Scientist: The target is a protein related to the type II secretion pathway of Yersinia enterocolitica, possibly a single domain of it. Its site is mostly helical, and the design is a 94-residue minibinder.

Target: MEKITALTSGILFLKENCKTEKLPNEREIINTAMRMITKNEIDVSNELHTHIATLTKIRYEEIKSNKKETKIKCRELESIMAPFLSKTGS

Starting binder: SADLKEFAKARKEAAEAAKVVRKSKSKDLKKATKVVAKRSAKALKVTIRLYKKGVLTKRQYKARSRLYGFVLRVIKRAAKGETAIDFLKKEAQN

Predicted complex (target, then binder):
């Protein structure tokens, strides 16, 4: 579950800061995270969506506030995400 | 009942705190995140207590304890200064 919010935040950072193409919109990213989490029978409610979106912002702002250059963050995230991005298609 | 109203209030307060984080600017994010942690911890305590009283079903207890436990773990990791990138690098080695 923690990995899912970290992945979601990383994808959002790529979309907004890295010009990475063929990424889903924020709503689709959050909905995908919800589906992956709810396979453990957590209730799919507006409360769950609200909390996932909030945790995504917290982790996203951590990435953004990190002193590393944006180019380096983009390169690292693209490398980490490549297996997942190719599997989700575009 | 008063117990179900207490449960709904605790859930609502945690959700409202979470919405505040989404609206917060970077300078206010740390304070707003602490409120989410406080309200989620309260909601977890209420969940456990009401389950022990027989007010909540096992399904309700599991769903809510997992949700608030998850929220608290992510906030704790963020408070340690580990970025999502650093976390993902460690996960990729496993």
């Amino acid at each position: 579950m923690e990995k899912i919010t970290a992945l979601t935040s990383g994808i959002l950072f790529l979309k907004e800061n890295c010009k990475t193409e063929k990424l889903p919109n924020e709503r689709e990213i959050i909905n995908t995270a919800m589906r992956m989490i709810t396979k453990n029978e957590i209730d799919v409610s507006n409360e769950l969506h609200t909390h996932i979106a909030t945790l995504t912002k917290i982790r996203y702002e951590e990435i953004k506030s990190n002193k590393k250059e944006t180019k380096i963050k983009c390169r690292e995230l693209e490398s980490i995400m490549a297996p997942f991005l190719s599997k989700t298609g575009s | 009942s008063a117990d179900l109203k207490e449960f709904a209030k605790a859930r609502k307060e945690a959700a409202e705190a979470a919405k505040v984080v989404r609206k917060s600017k970077s300078k206010d994010l740390k304070k707003a995140t602490k409120v989410v942690a406080k309200r989620s911890a309260k909601a977890l305590k209420v969940t456990i207590r009401l389950y022990k009283k027989g007010v909540l079903t096992k399904r309700q207890y599991k769903a809510r304890s997992r949700l608030y436990g998850f929220v608290l773990r992510v906030i704790k990791r963020a408070a340690k200064g580990e970025t999502a990138i650093d976390f993902l690098k460690k996960e990729a080695q496993n």

Colleague: The structures and binding outcomes here are computed predictions, not measurements. Each variant is compared with the parent sequence, meaning the best design so far.

Scientist: What is the predicted binding consequence of R73→K in the binder?

Colleague: None. Arginine and lysine both lie against target E2 from helix 3, and the positive charge is preserved. The parent sequence stays.

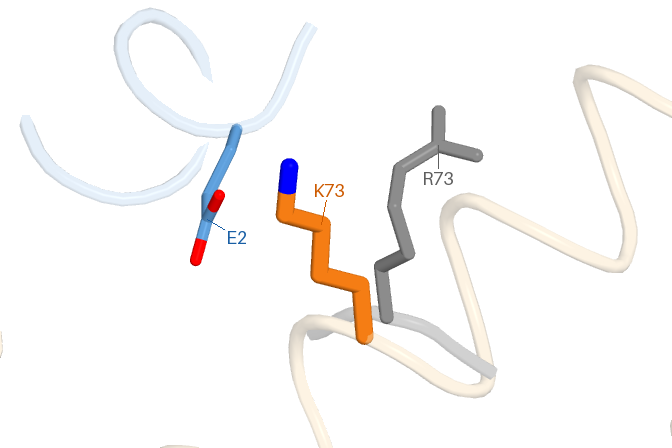
R73→K beside target E2, with the old side chain gray, the new one orange and target residues blue. Dashes in these pictures mark polar contacts in a single prediction; some don't hold up in repeat predictions, and the text doesn't count them.

Scientist: How would binding shift with S24→Q?

Colleague: It is not expected to shift, so serine stays. This loop position has a backbone hydrogen bond to target K57 with either side chain.

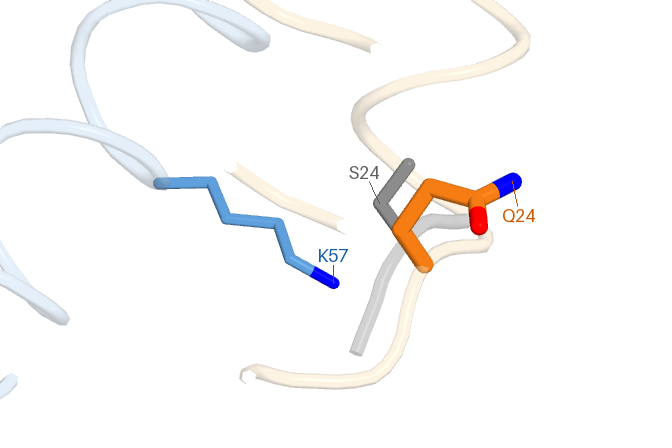
S24→Q beside target K57.

Scientist: Which binds more tightly, the parent sequence or a variant with V21→E, S26→H, V71→M and R77→E?

Colleague: The parent sequence, by a wide predicted margin. The variant cannot be placed reliably on the target. Binder R77 has a salt bridge with target E2, which glutamate might repel, and V21 and V71 cover target I58 and L55 respectively. No single substitution can be blamed.

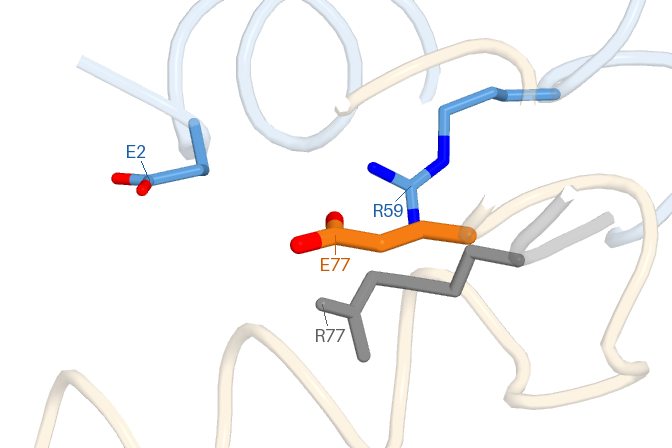
R77→E with target E2 and R59.

Scientist: Would V21→E, S40→A, I85→V and L88→A compromise the binder's hold?

Colleague: Yes, severely, the prediction says. Again the binder's position is uncertain. In the parent sequence, helix 4 sets I85 against target I63 and L77, and L88 against target A6, L7 and I80. Shrinking both may leave that hydrophobic surface poorly filled, though the other substitutions could contribute.

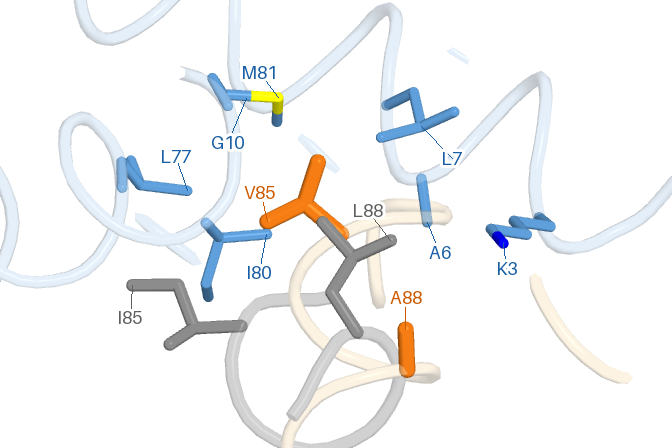
I85→V and L88→A laid onto the parent sequence's pose, near target A6, L7, L77 and I80.

Scientist: What is the expected effect of A18→N, V21→E, R22→Q and F70→Q?

Colleague: Negative. Binder N18 and Q22 form hydrogen bonds around target T54, but Q70 touches only target M1, where phenylalanine also reaches E2, T5 and L55. The lost packing may outweigh the polar gains. The variant is dropped.

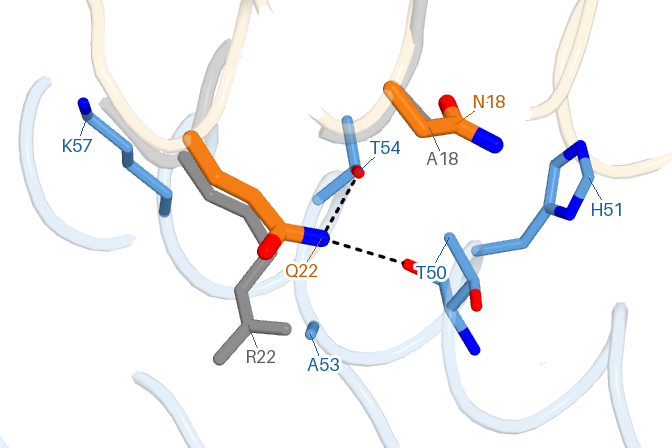
R22→Q and A18→N with target T50, H51, T54 and K57.

Scientist: Predict the outcome of V21→T, V74→N, D86→F and L88→I on complex formation.

Colleague: It is predicted to be unaffected, and none is kept. Binder T21 still meets target T54 and I58, while N74 hydrogen-bonds to target T5 and R59. Binder F86 finds no lasting partner. Isoleucine at 88 retains target A6 and I80, perhaps because it matches leucine in size.

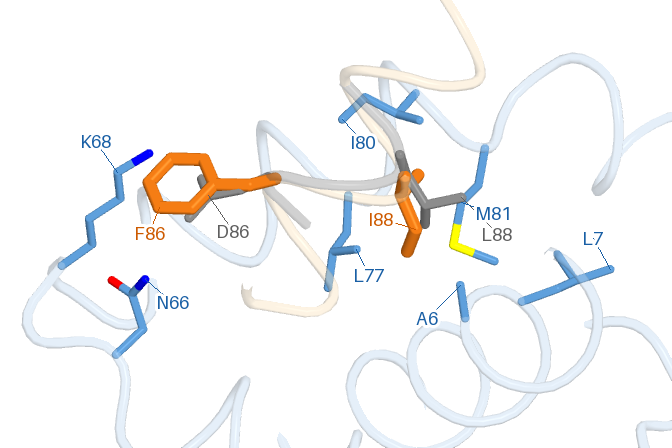
L88→I and D86→F with target A6, K68, I80 and M81.

Scientist: Give me a verdict on the predicted consequence of R11→K, K19→R, L29→F and T83→L.

Colleague: None. Binder F29 spreads over target K57, I58 and E61, and L83 meets target E62, but position 11 loses its salt bridge to target E47. Gains and losses may cancel, and the parent sequence stands.

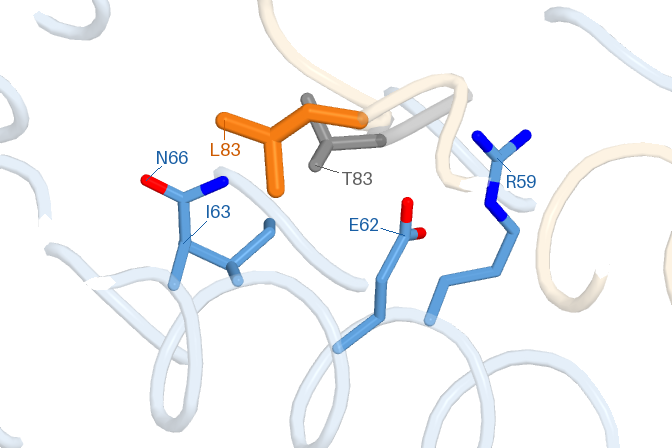
T83→L with target R59, E62, I63 and N66.

Scientist: How would binding shift if the binder took on R64→Y?

Colleague: No shift is predicted. This helix 3 position trades a salt bridge with target E47 for a hydrogen bond to it, plus contact with target V44. The charge seems dispensable, but arginine stays.

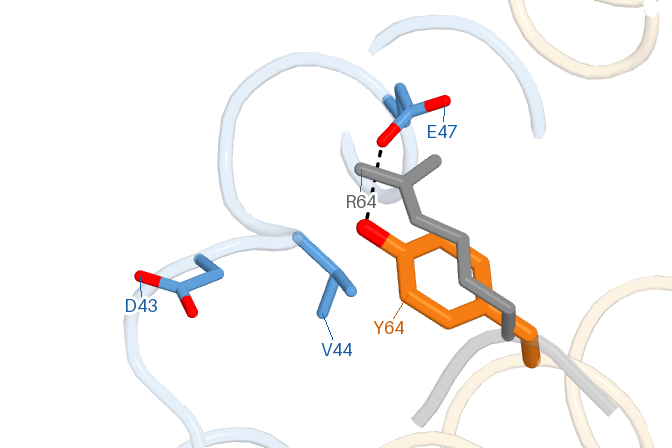
R64→Y with target D43, V44 and E47.

Scientist: Which binds more tightly, the S24→Y variant or the parent sequence?

Colleague: Neither; they are modelled as equivalent. The backbone hydrogen bond to target K57 persists, as with glutamine, suggesting that the side chain matters little.

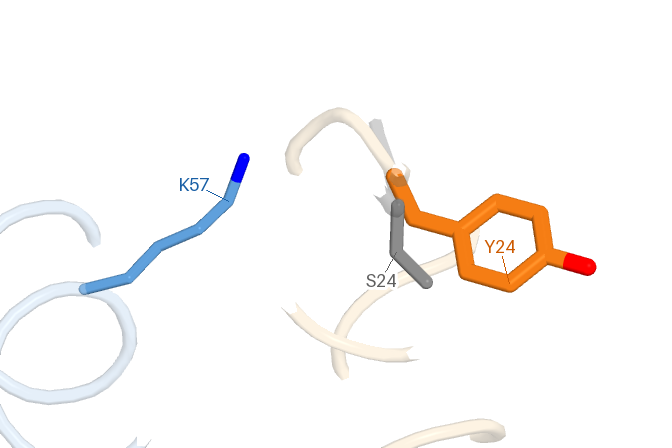
S24→Y beside target K57.

Scientist: Would Y68→W compromise the hold?

Colleague: Unlikely; the predicted hold is the same. Tyrosine on helix 3 only grazes target E47 and H51. The larger tryptophan rests on that histidine without evident benefit and is not adopted.

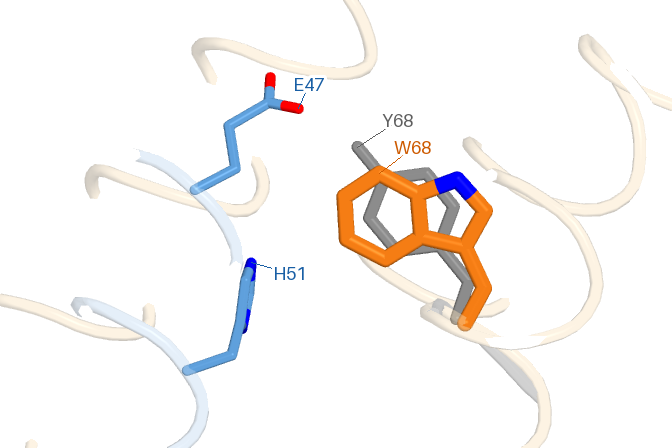
Y68→W with target E47 and H51.

Scientist: What is the computed effect of R11→K, A14→S, S24→G and R64→K?

Colleague: Neutral. Binder K64 preserves its salt bridge to target E47, while K11 gives one up. Binder S14 adds a hydrogen bond to target H51, and even glycine at 24 keeps the backbone bond. The starting design remains the parent sequence.

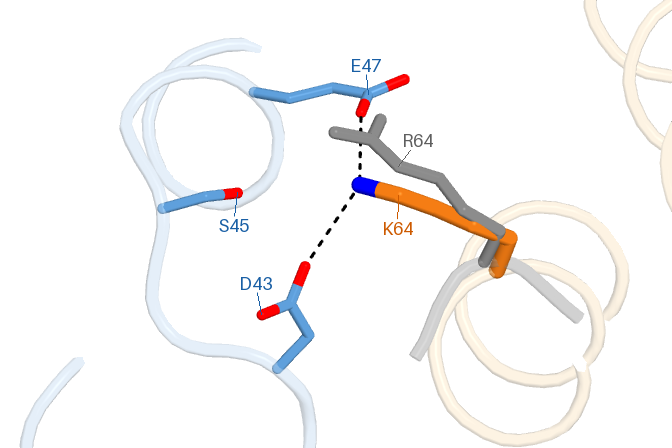
R64→K with target D43, S45 and E47.

Scientist: What does A78→V do to complex formation?

Colleague: Complex formation is predicted to be favoured. Alanine, late in helix 3, scarcely reaches target I58 and E62. Valine sits against target I58 and R59, and binder E82 gains a salt bridge to that arginine. The branched side chain plausibly fills spare room. This variant becomes the parent sequence.

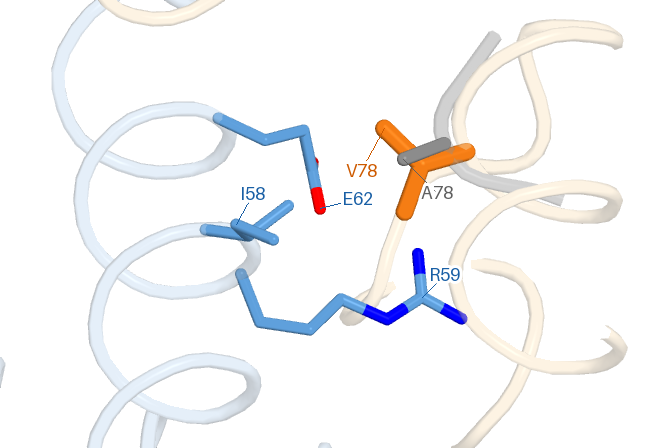
A78→V with target I58, R59 and E62.

Scientist: Briefly, what is the binding consequence of A18→Q, R73→Q, R77→Q and V78→A?

Colleague: A steep predicted decline. Returning to alanine removes the packing valine supplies, and binder Q73 cannot form the salt bridge that R73 now makes with target E2. Both losses probably matter, despite a hydrogen bond from binder Q18 to target H51. Nothing carries forward.

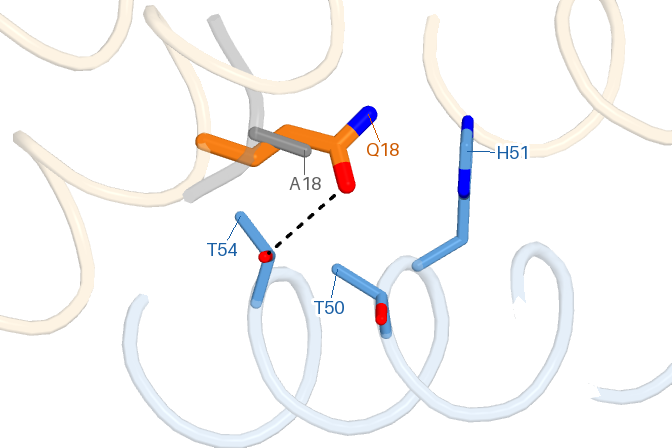
A18→Q with target T50, H51 and T54.

Scientist: How would binding shift with E13→K, V36→Y, I85→M and F87→R?

Colleague: It is predicted to strengthen greatly, and all four enter the parent sequence. On helix 2, V36 has no stable target contact, whereas tyrosine hydrogen-bonds to target H51 and covers H51, T54 and I58. A ring with a hydroxyl suits that partly polar, partly greasy surface.

On helix 4, M85 keeps target E76 and L77 and exchanges K73 for I80. Binder R87 keeps target K3 and A6, although its charge lies near target R59, and binder K13 stays off the interface. The tyrosine is a tempting explanation, but its contribution is not isolated.

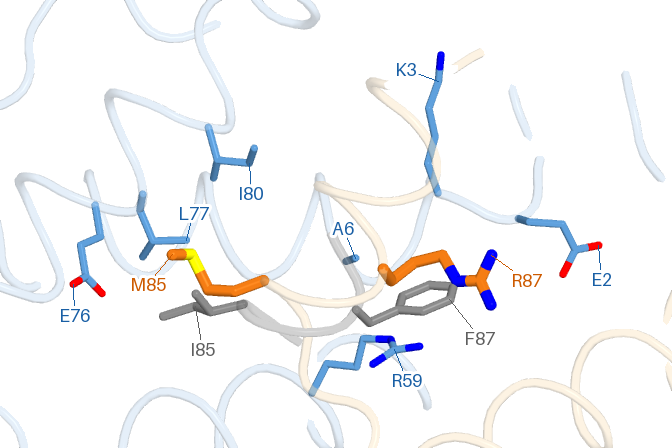
F87→R and I85→M with target K3, A6, R59, E76, L77 and I80.

Scientist: Compare that parent sequence with a variant carrying A14→V, R59→N, L67→I and L88→A. Which binds more tightly?

Colleague: The parent sequence is predicted to, by far. Its L88 nestles among target A6, L7, I80, M81 and F84, a patch alanine hardly reaches. The binder's own R59 also loses a salt bridge to target E41, and position 67 loses target L48. Any of these may contribute.

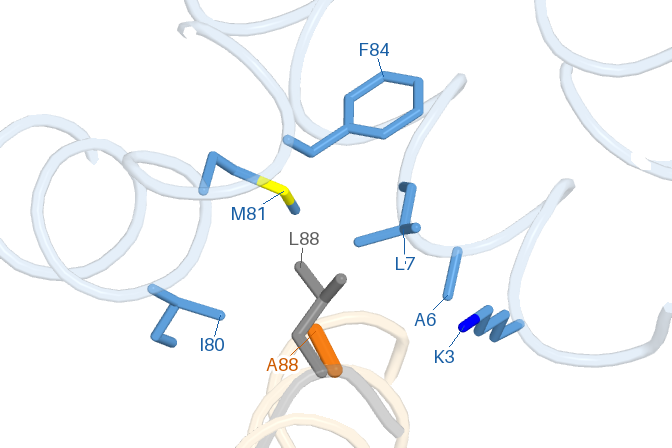
L88→A with target A6, L7, I80, M81 and F84.

Scientist: Would V21→F compromise the hold?

Colleague: Yes, a weaker hold is expected, so valine stays. Both side chains meet target T54 and I58 from helix 1. The ring also leans on target K57, but the backbone hydrogen bonds from binder positions 21 and 24 to that lysine disappear. Its bulk may nudge this segment out of place.

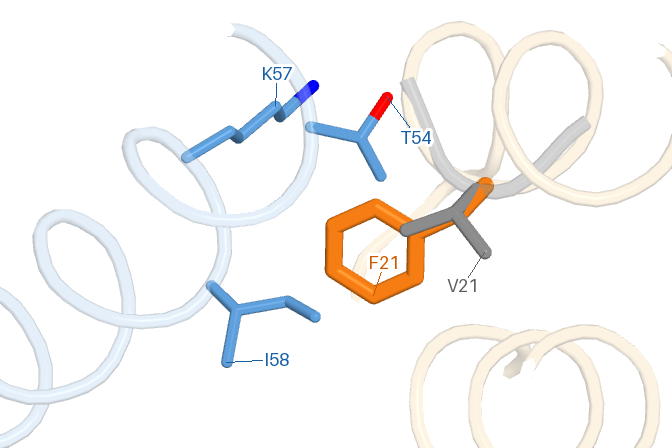
V21→F with target T54, K57 and I58.

Scientist: What is the predicted effect of R73→I?

Colleague: Negative. Arginine's salt bridge with target E2 gives way to a glancing contact. Since lysine is tolerated in the starting design, positive charge seems to be what counts here. Arginine is retained.

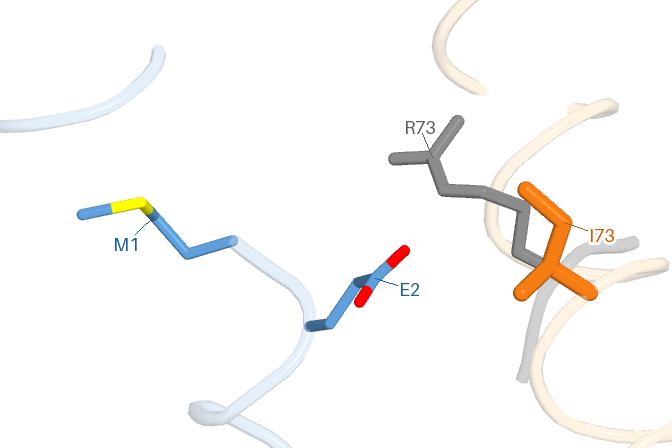
R73→I with target M1 and E2.

Scientist: Predict the outcome of Q60→M, L67→F, A84→M and L88→W.

Colleague: Complex formation is predicted to be strongly disfavoured, and the variant is set aside. Binder F67 and W88 keep the same target partners, and M84 adds target L77, so these contacts do not explain it. Tryptophan may crowd its site, and binder R64 and R66 lose packing against target V44 and I37.

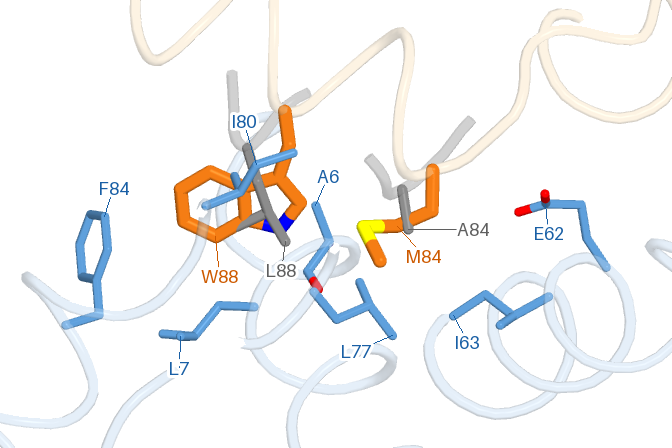
L88→W and A84→M with target A6, L7, I63, L77, I80 and F84.

Scientist: How would you sum up the binding consequence of L88→F?

Colleague: A large predicted decline, so leucine stays. Phenylalanine touches the same target residues, but binder E91 and A92 lose target F84, and binder L67 loses target L48. I infer that the rigid ring fits poorly and displaces the end of helix 4.

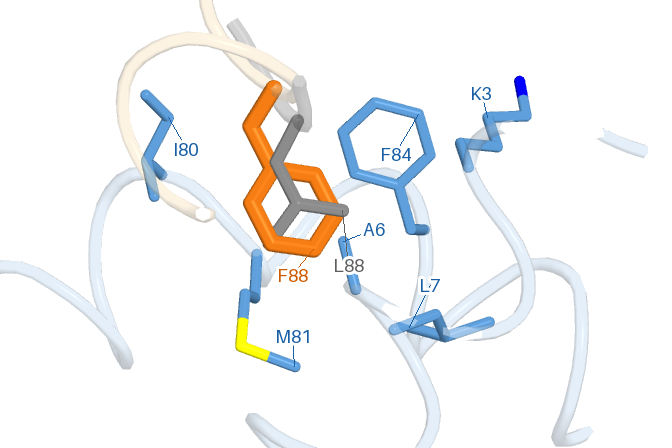
L88→F with target A6, L7, I80, M81 and F84.

Scientist: Which design is best overall?

Colleague: The one combining A78→V with E13→K, V36→Y, I85→M and F87→R. It is predicted to bind far better than the start, with a confidently modelled interface.

Final binder: SADLKEFAKARKKAAEAAKVVRKSKSKDLKKATKVYAKRSAKALKVTIRLYKKGVLTKRQYKARSRLYGFVLRVIKRVAKGETAMDRLKKEAQN

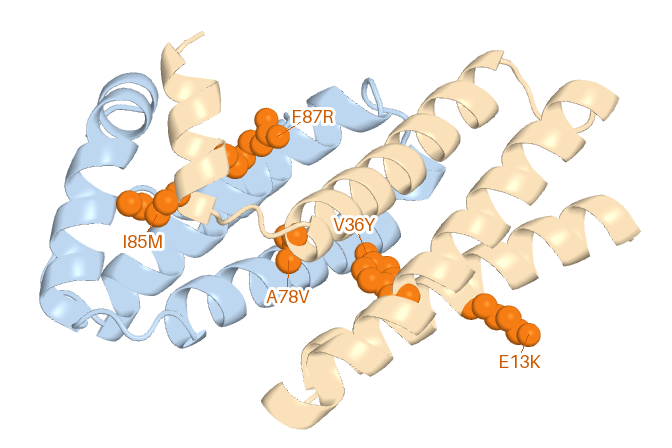
The whole final complex, with the target pale blue, the binder pale orange and side chains that differ from the start as orange spheres.

Scientist: What does this target want from a binder?

Colleague: The predictions favour well-fitted hydrophobic side chains on two surfaces. Binder L67, F70, V71, V74 and V78 follow the target helix bearing L48, H51, L55 and I58, with V21 and Y36 alongside. Valine at 78 helps by itself, whereas tyrosine at 36 is supported only as part of a group. On helix 4, A84, M85 and L88 cover the patch around target A6, L77 and I80, where position 88 appears to need an aliphatic side chain of leucine's size.

Around these surfaces, the predictions favour a positive residue at binder position 73 facing target E2, and backbone hydrogen bonding to target K57. Binder positions 24, 64 and 68 tolerate the substitutions tried. The predictions argue against phenylalanine at 21, losing the charge at 73 and aromatic rings at 88. Less certainly, because they appear only in combinations, they also discourage glutamate at 21, glutamine at 70 and alanine at 88.